The binder covers a largely helical surface of its target, a DUF4240 domain-containing protein from an unclassified Planctomycetota bacterium. Aliphatic and aromatic side chains share this surface with several charged ones.

Target sequence: MNVQQLATLEEKWLKTQRGLVGDREVLYEQAGVYAAWRDIFGHYAALARTGDLEALKRALYFVWAQRSIGHLITGLKDLDPETVQEVLRLAEARARDDSLDAELQWMLSYYYVVDRGYLDRFEGLEALKRTSLAHPFLYRRRCLEASFDQRGQMGEYWKAEQAHLRRWP

Starting minibinder, 79 residues: NNSFDSLSSATKEELEANARRAADFIKDNKFIFGDDDDDDDDEVIEALFALLRQLLRVADFFGVSTEDALEYLFEYLYQ

Backbone model:
């Protein structure tokens, strides 16, 4: 399954979630929402392992969003800890090798600003932490210039952020 | 929606986590919000606004007013 197919699957599940009214935790479990997002995350991690940078960006969003936004909003709950660690180590390797692109660099800075602690329970992420300490000032311009269409839940997050930044110069 | 007393335990946890992170950022950077005229203040202020937008995004999803969300923030600032 490629990144375009996974984004389409994410759009389906986001639509399903919007239709579930009531006790969301119970409804998400019953509808298979949490299981679906765990599966989608596993697919992105597998693609990232092969060097797919877009898949790595989407997987890193899930790692951050599970903690920093929360499962009632995102559907991201109980992502596999070993897979989370693998995704973070892939980002660490790119930070060490200076092979992050500009977009991932500002995304990582944003994640660390909003939730400084999301990496604290993991060891061996020193380059990733150093890179993530870049100030979010650079992210404002780059976020406003980027396209986030058809990039799954990550894309919807950044489109909403773009809208806020445009309203509030 | 109603006050945060009517929120589920899980909803309160998500709101509290976001409020705590914003409060911790303010505490760690409190001297920036004074009369300091350092260029770094703009970047710290932008970071604060990102944290506040995140808190308010979570609150809005659950139908919690801006005022109620900020009460969570103030509770952590003073305790």
């Amino acid at each position: 399954m490629n990144v375009q197919q996974l984004a389409t699957l994410e759009e389906k599940w986001l639509k399903t979630q919007r239709g579930l009214v009531g006790d969301r935790e119970v409804l998400y479990e019953q509808a298979g929402v949490y299981a679906a997002w765990r599966d989608i995350f596993g697919h992105y991690a597998a693609l990232a392992r092969t060097g797919d940078l877009e898949a790595l960006k989407r997987a890193l969003y899930f790692v951050w969003a599970q903690r920093s936004i929360g499962h009632l909003i995102t559907g991201l709950k109980d992502l596999d800890p070993e897979t989370v660690q693998e995704v973070l180590r892939l980002a660490e390797a790119r930070a060490r090798d200076d092979s992050l692109d500009a977009e991932l660099q500002w995304m990582l800075s944003y994640y660390y600003v909003v939730d400084r602690g999301y990496l604290d329970r993991f060891e061996g992420l020193e380059a990733l932490k150093r890179t993530s300490l870049a100030h979010p000032f650079l992210y404002r311009r780059r976020c406003l210039e980027a396209s986030f269409d058809q990039r799954g839940q990550m894309g919807e997050y950044w489109k909403a952020e773009q809208a806020h930044l445009r309203r509030w110069p | 929606n109603n006050s945060f007393d009517s929120l589920s335990s899980a909803t309160k946890e998500e709101l509290e986590a976001n409020a705590r992170r914003a409060a911790d950022f303010i505490k760690d950077n409190k001297f920036i919000f004074g009369d300091d005229d350092d260029d770094d203040d703009d970047e710290v202020i932008e970071a604060l606004f990102a944290l506040l937008r995140q808190l308010l995004r979570v609150a809005d999803f659950f139908g919690v007013s801006t005022e109620d969300a900020l009460e969570y923030l103030f509770e952590y600032l003073y305790q």

Nothing here is measured: every structure and every effect on binding is a computed prediction. Each design makes replacements in the incumbent, the best binder so far, and is compared with it.

## Design 1

Q: Binder Arg21 forms a salt bridge with target Asp115, Glu43 touches target Phe137, Gln54 hydrogen-bonds to target Ser68 and Tyr157, and Phe61 rests on target Arg24 and Ile73. In which direction do R21L, E43F, Q54W and F61M push binding?

A: Sharply downward, in the prediction. No reliable bound arrangement emerges. Lost polar contacts may contribute, but no one replacement can be blamed.

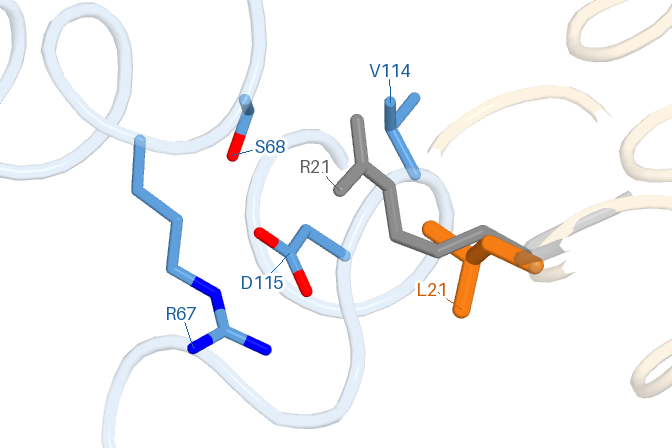
R21L is overlaid on the incumbent's pose near target Arg67, Ser68 and Asp115, with the old side chain gray, the new orange and target residues blue. Throughout, dashed lines are the polar contacts of just the one model drawn; the text follows the consensus of the predictions, so the two can differ.

## Design 2

Q: Binder Glu14 hydrogen-bonds to the target backbone at His71 and Leu72, Glu46 pairs with target Arg140, and Val58 and Phe62 touch target Ile73. Do E14D, E46A, V58L and F62L make the binder stick better?

A: No, predicted binding is far worse, and the binder's placement is uncertain. Even conservative replacements alter reach and shape, which may matter here.

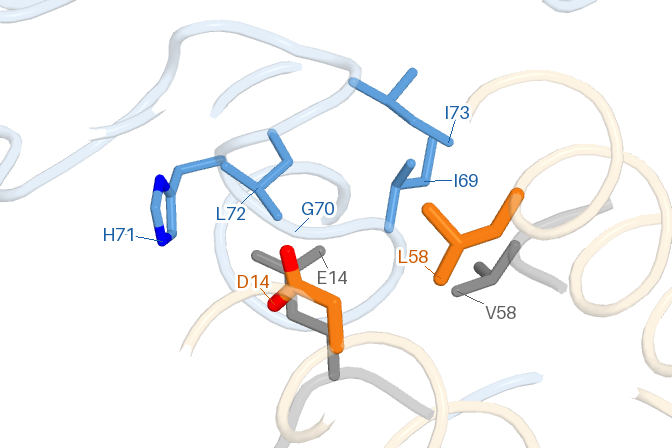
E14D and V58L are shown beside target Ile69 through Ile73.

## Design 3

Q: Binder Arg21 and Gln54 both hydrogen-bond to the backbone of target Ser68. Are R21G and Q54V likely to harm binding?

A: Yes, severe harm is predicted, with no dependable pose. Neither new residue has a side chain that can make those bonds, and glycine may also loosen the first helix.

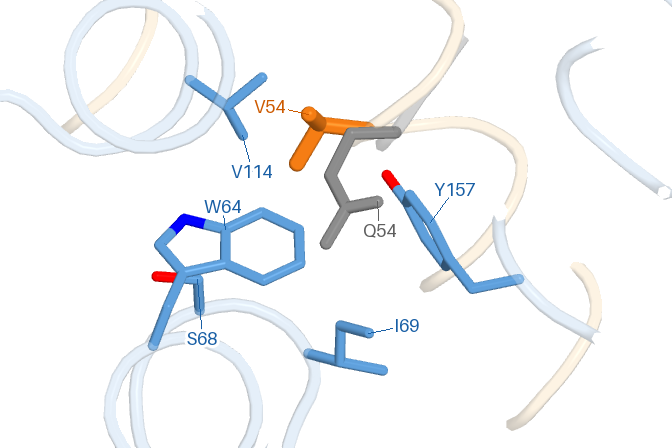
Q54V is overlaid on the incumbent's pose near target Ser68, Val114 and Tyr157.

## Design 4

Q: Binder Asn18 grazes target Ser68 and Ile69, while Arg57 lies against target Tyr157 and pairs with target Glu161. Does binding survive N18R and R57K intact?

A: No, it is predicted to weaken greatly, leaving the complex poorly defined. Lysine keeps the charge at 57, so crowding by the larger Arg18 is one possible cause.

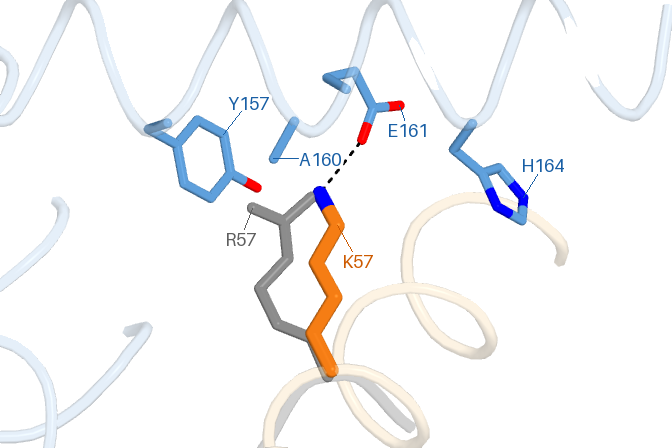
R57K is shown with target Tyr157, Glu161 and His164.

## Design 5

Q: Binder Ala50 only brushes target Tyr110, Val114 and Tyr139, and Phe61 contacts target Arg24 and Ile73. Which way do A50Y and F61V move binding?

A: Far downward, as modelled, with no trustworthy placement. Tyrosine may be too large at 50, valine too small at 61, or both.

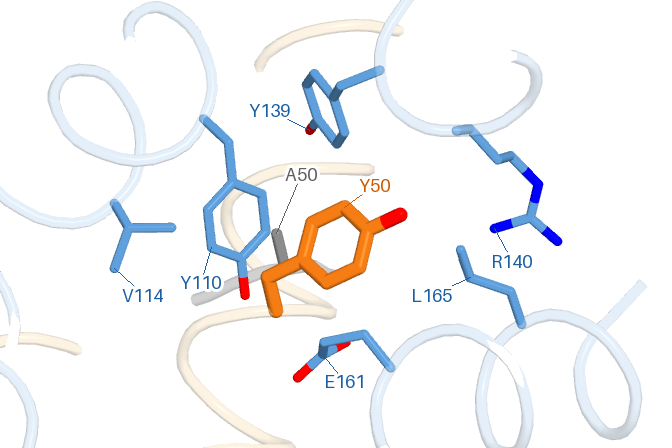
A50Y is shown among target Tyr110, Val114 and Tyr139.

## Design 6

Q: On the binder's second helix, Glu43 meets target Phe137, and Phe61 meets target Arg24 and Ile73. Do E43V and F61Y improve binding?

A: No, computed binding is worse. Val43 touches target Pro136 instead, while Tyr61 keeps both partners and adds a hydrogen bond to Arg24. An extra bond does not guarantee a gain, and the cause of the loss is unclear.

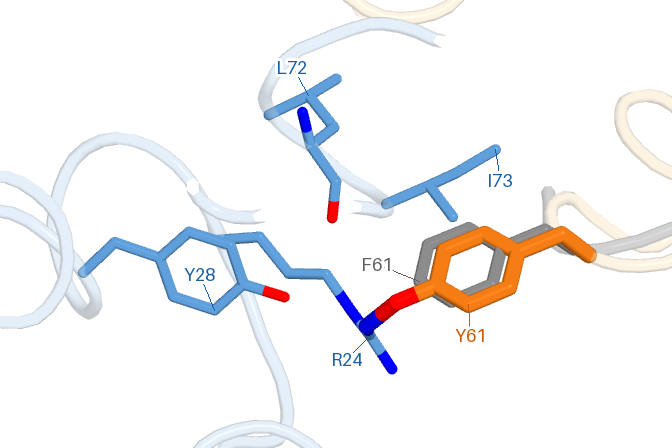
F61Y is shown with target Arg24, Tyr28 and Ile73.

## Design 7

Q: Binder Phe62 lies against target Leu72 and Ile73. Is F62H likely to be harmful?

A: No, it is predicted to be beneficial, and this design becomes the incumbent. His62 keeps only the Leu72 contact, while binder Ala50 now meets target Tyr139. The smaller, more polar ring may let the helix settle differently.

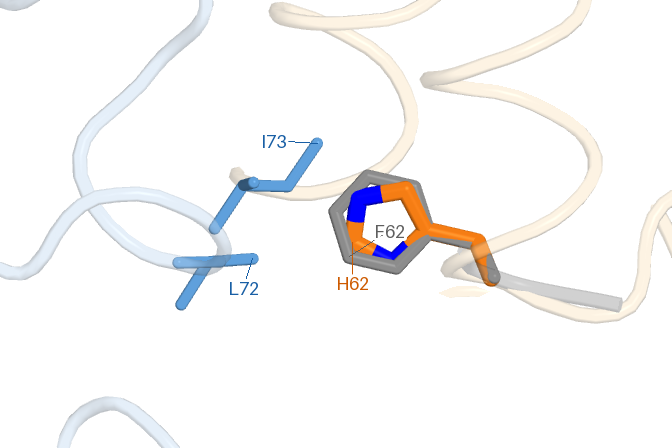
F62H is shown beside target Leu72 and Ile73.

## Design 8

Q: Binder Thr11 skims target Leu72, and Glu43 now rests on target Pro136. Does binding survive T11A and E43R?

A: Yes, and it is predicted to improve, so both join the incumbent. Ala11 still skims Leu72, Arg43 lies against target Phe137, and binder Ala50 loses its contact with target Tyr139. Alanine may steady the first helix, and arginine suits an aromatic neighbour, but their effects cannot be separated.

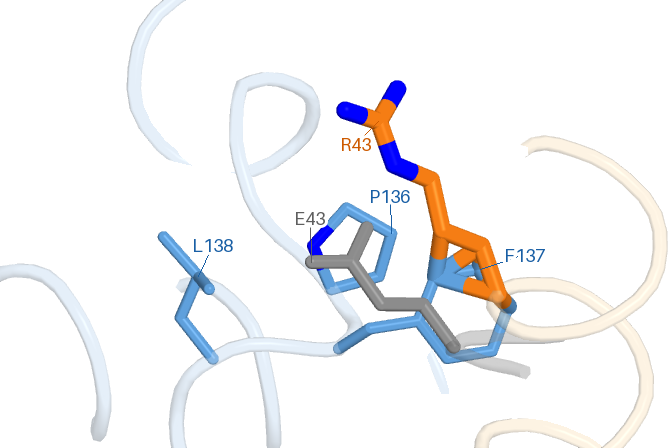
E43R is shown near target Pro136, Phe137 and Leu138.

## Design 9

Q: Binder Ala47 touches target Val113 and Phe137. In which direction does A47M push binding?

A: Nowhere; predicted binding stays about level, and the incumbent stands. Met47 has the same partners, and binder Ala50 regains target Tyr139. This nonpolar spot seems to accept extra length without rewarding it.

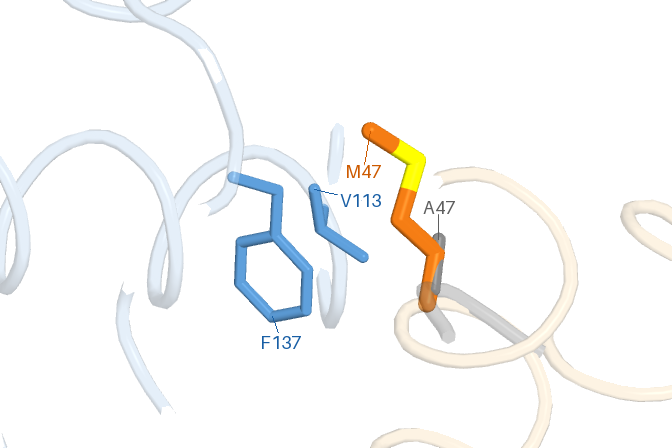
A47M is shown with target Val113 and Phe137.

## Design 10

Q: Binder Gln54 touches target Val114 and hydrogen-bonds to target Tyr157 and the Ser68 backbone. Does Q54L make the binder stick better?

A: No, modelled binding stays roughly where it was, and the incumbent is kept. Leu54 contacts target Trp64. Binder Asn18 gains a hydrogen bond to the Ser68 backbone, while binder Arg21 loses one to the Val114 backbone. The gains plausibly offset the losses.

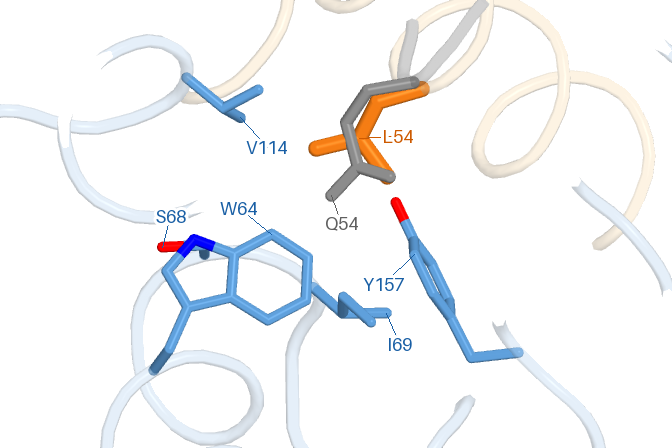
Q54L is shown among target Trp64, Ser68 and Tyr157.

## Design 11

Q: Binder Arg57 leans on target Tyr157 and forms a salt bridge with target Glu161. Is R57M likely to hurt binding?

A: No, it is predicted to be about neutral, leaving the incumbent in place. Met57 only grazes target Ile69, Ile73 and Tyr157, and binder Gln54 picks up target Trp64. The bridge may be worth little, perhaps because water solvates the separate charges well.

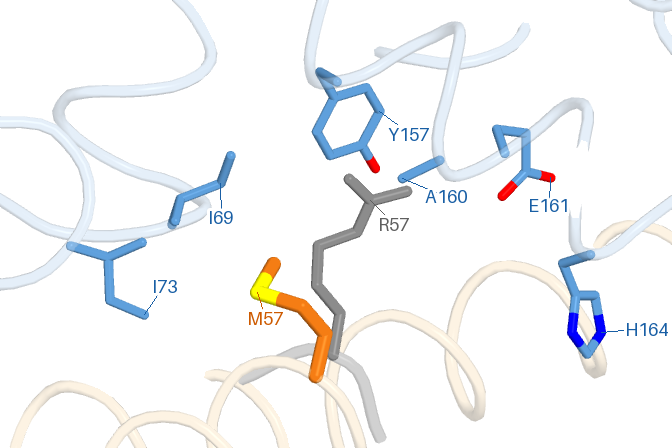
R57M is shown with target Ile69, Tyr157 and Glu161.

## Design 12

Q: Binder Arg21 pairs with target Asp115 and hydrogen-bonds to the target backbone at Ser68 and Val114. Does binding survive R21Y intact?

A: No, it weakens greatly in the prediction. Tyr21 touches Ser68 and Asp115 and bonds to the backbone of target Arg67, but the salt bridge is gone, and binder Gln54 loses contact with Val114. A neutral ring with one hydroxyl apparently cannot replace arginine's charge and multiple donors.

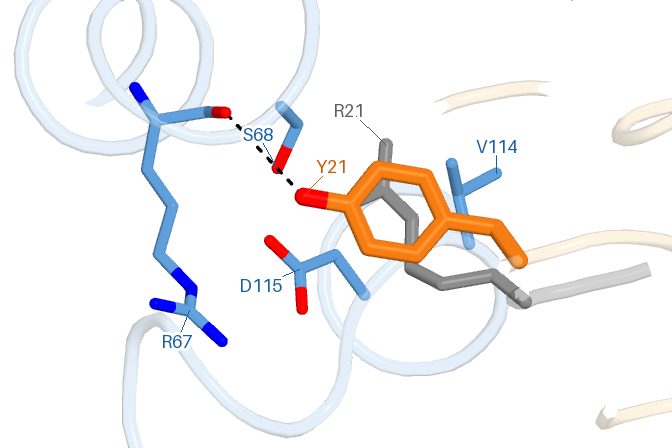
R21Y is shown beside target Arg67, Ser68, Val114 and Asp115.

## Design 13

Q: Binder Ala47 touches target Val113 and Phe137, Phe49 has no lasting target contact, Ala50 brushes target Tyr110, Val114 and Tyr139, and Gln54 bonds to target Ser68 and Tyr157. Which way do A47M, F49A, A50P and Q54L push binding?

A: Upward, by prediction, and all four enter the incumbent. Pro50 nestles against target Tyr110, Val114, Phe137 and Tyr139, and Leu54 against target Trp64 and Ile69. Met47 keeps its partners, Ala49 stays off the interface, and binder Arg53 gains a hydrogen bond to target His164. Proline's compact ring may fill a hydrophobic hollow. A47M and Q54L are each neutral alone, but the gain could come from A50P, F49A or the combination.

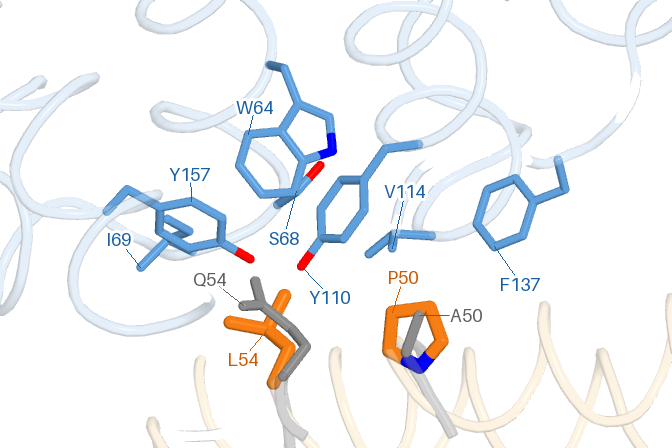
Q54L and A50P are shown among target Trp64, Ile69, Tyr110 and Phe137.

## Design 14

Q: Binder Met47 and Leu51 touch target Val113, Arg53 bonds to target Tyr139, Glu161 and His164, and Phe61 covers target Arg24, Leu72 and Ile73. Do M47Y, L51N, R53F and F61M tighten binding?

A: No, it is expected to be far worse, and no convincing complex forms. Losing Arg53's polar network or putting asparagine against a nonpolar surface could each contribute.

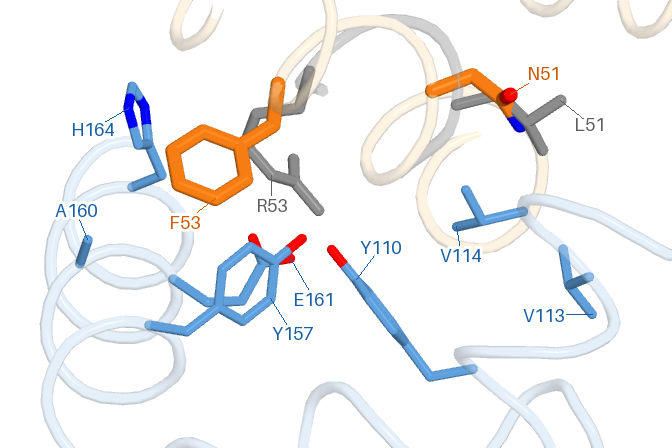
R53F and L51N are shown with target Val113, Val114, Glu161 and His164.

## Design 15

Q: In the incumbent, binder Glu46 makes only glancing contact with target Phe137. Is E46A likely to be harmful?

A: Yes, predicted binding is worse, although Ala46 sits more fully against Phe137. The contacts do not explain this. Lost attraction to target Arg140, the glutamate's partner in the starting design, is one possibility.

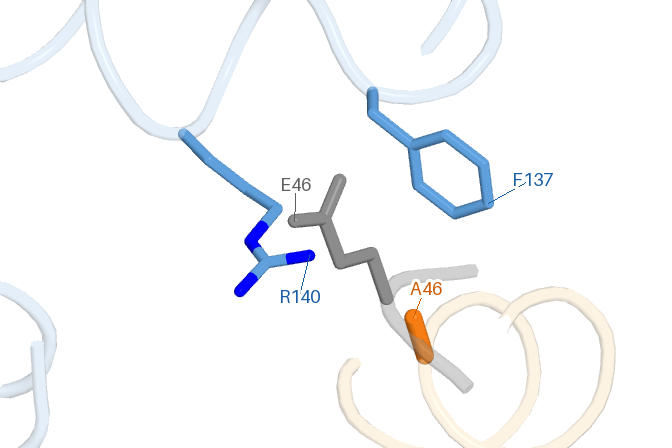
E46A is shown beside target Phe137 and Arg140.

## Design 16

Q: Binder Asp28, on the first helix, has no consistent target partner, and Glu46 grazes target Phe137. Does binding come through D28E and E46A intact?

A: No, modelled binding weakens. Glu28 also lacks a partner, while Ala46 contacts Phe137 and makes a backbone hydrogen bond to target Tyr139. Since E46A is unfavorable alone, it probably accounts for the loss.

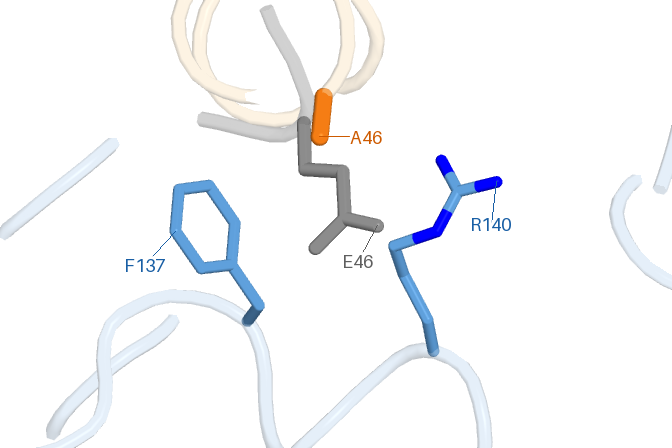
E46A is shown with target Phe137 and Arg140.

## What the target asks of a binder

Design 13 is the best overall, with predicted binding far better than at the start. It carries T11A, E43R, A47M, F49A, A50P, Q54L and F62H.

Its sequence: NNSFDSLSSAAKEELEANARRAADFIKDNKFIFGDDDDDDDDRVIEMLAPLLRLLLRVADFHGVSTEDALEYLFEYLYQ

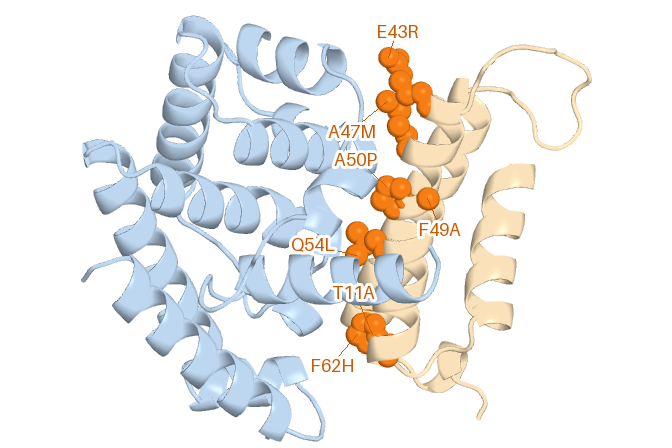
The whole final complex shows the target in pale blue, the binder in pale orange and the side chains that differ from the start as orange spheres.

On the binder's first helix, the predictions favor arginine at 21, pairing with target Asp115 and bonding to the nearby backbone. Binder Ala10 and Glu14 rest on target Leu72, with the glutamate also bonding to the backbone there, though neither is tested alone.

On the second helix, they favor a mostly nonpolar face. Binder Met47, Pro50 and Leu51 cover the patch around target Val113, Val114 and Phe137, while binder Leu54, Val58 and Phe61 cover the one around target Trp64, Ile69 and Ile73. Alongside, binder Arg53 links target Tyr139, Glu161 and His164. Support for most of these comes from contacts and grouped replacements. Single replacements more directly favor histidine over phenylalanine at 62 and glutamate over alanine at 46, and suggest latitude at 47, 54 and 57.

The predictions argue against trading Arg21 for tyrosine or trimming Glu46 to alanine. Less certainly, they disfavor bulky residues at 18 or 50, a polar one at 51, and replacing Arg53 or Phe61.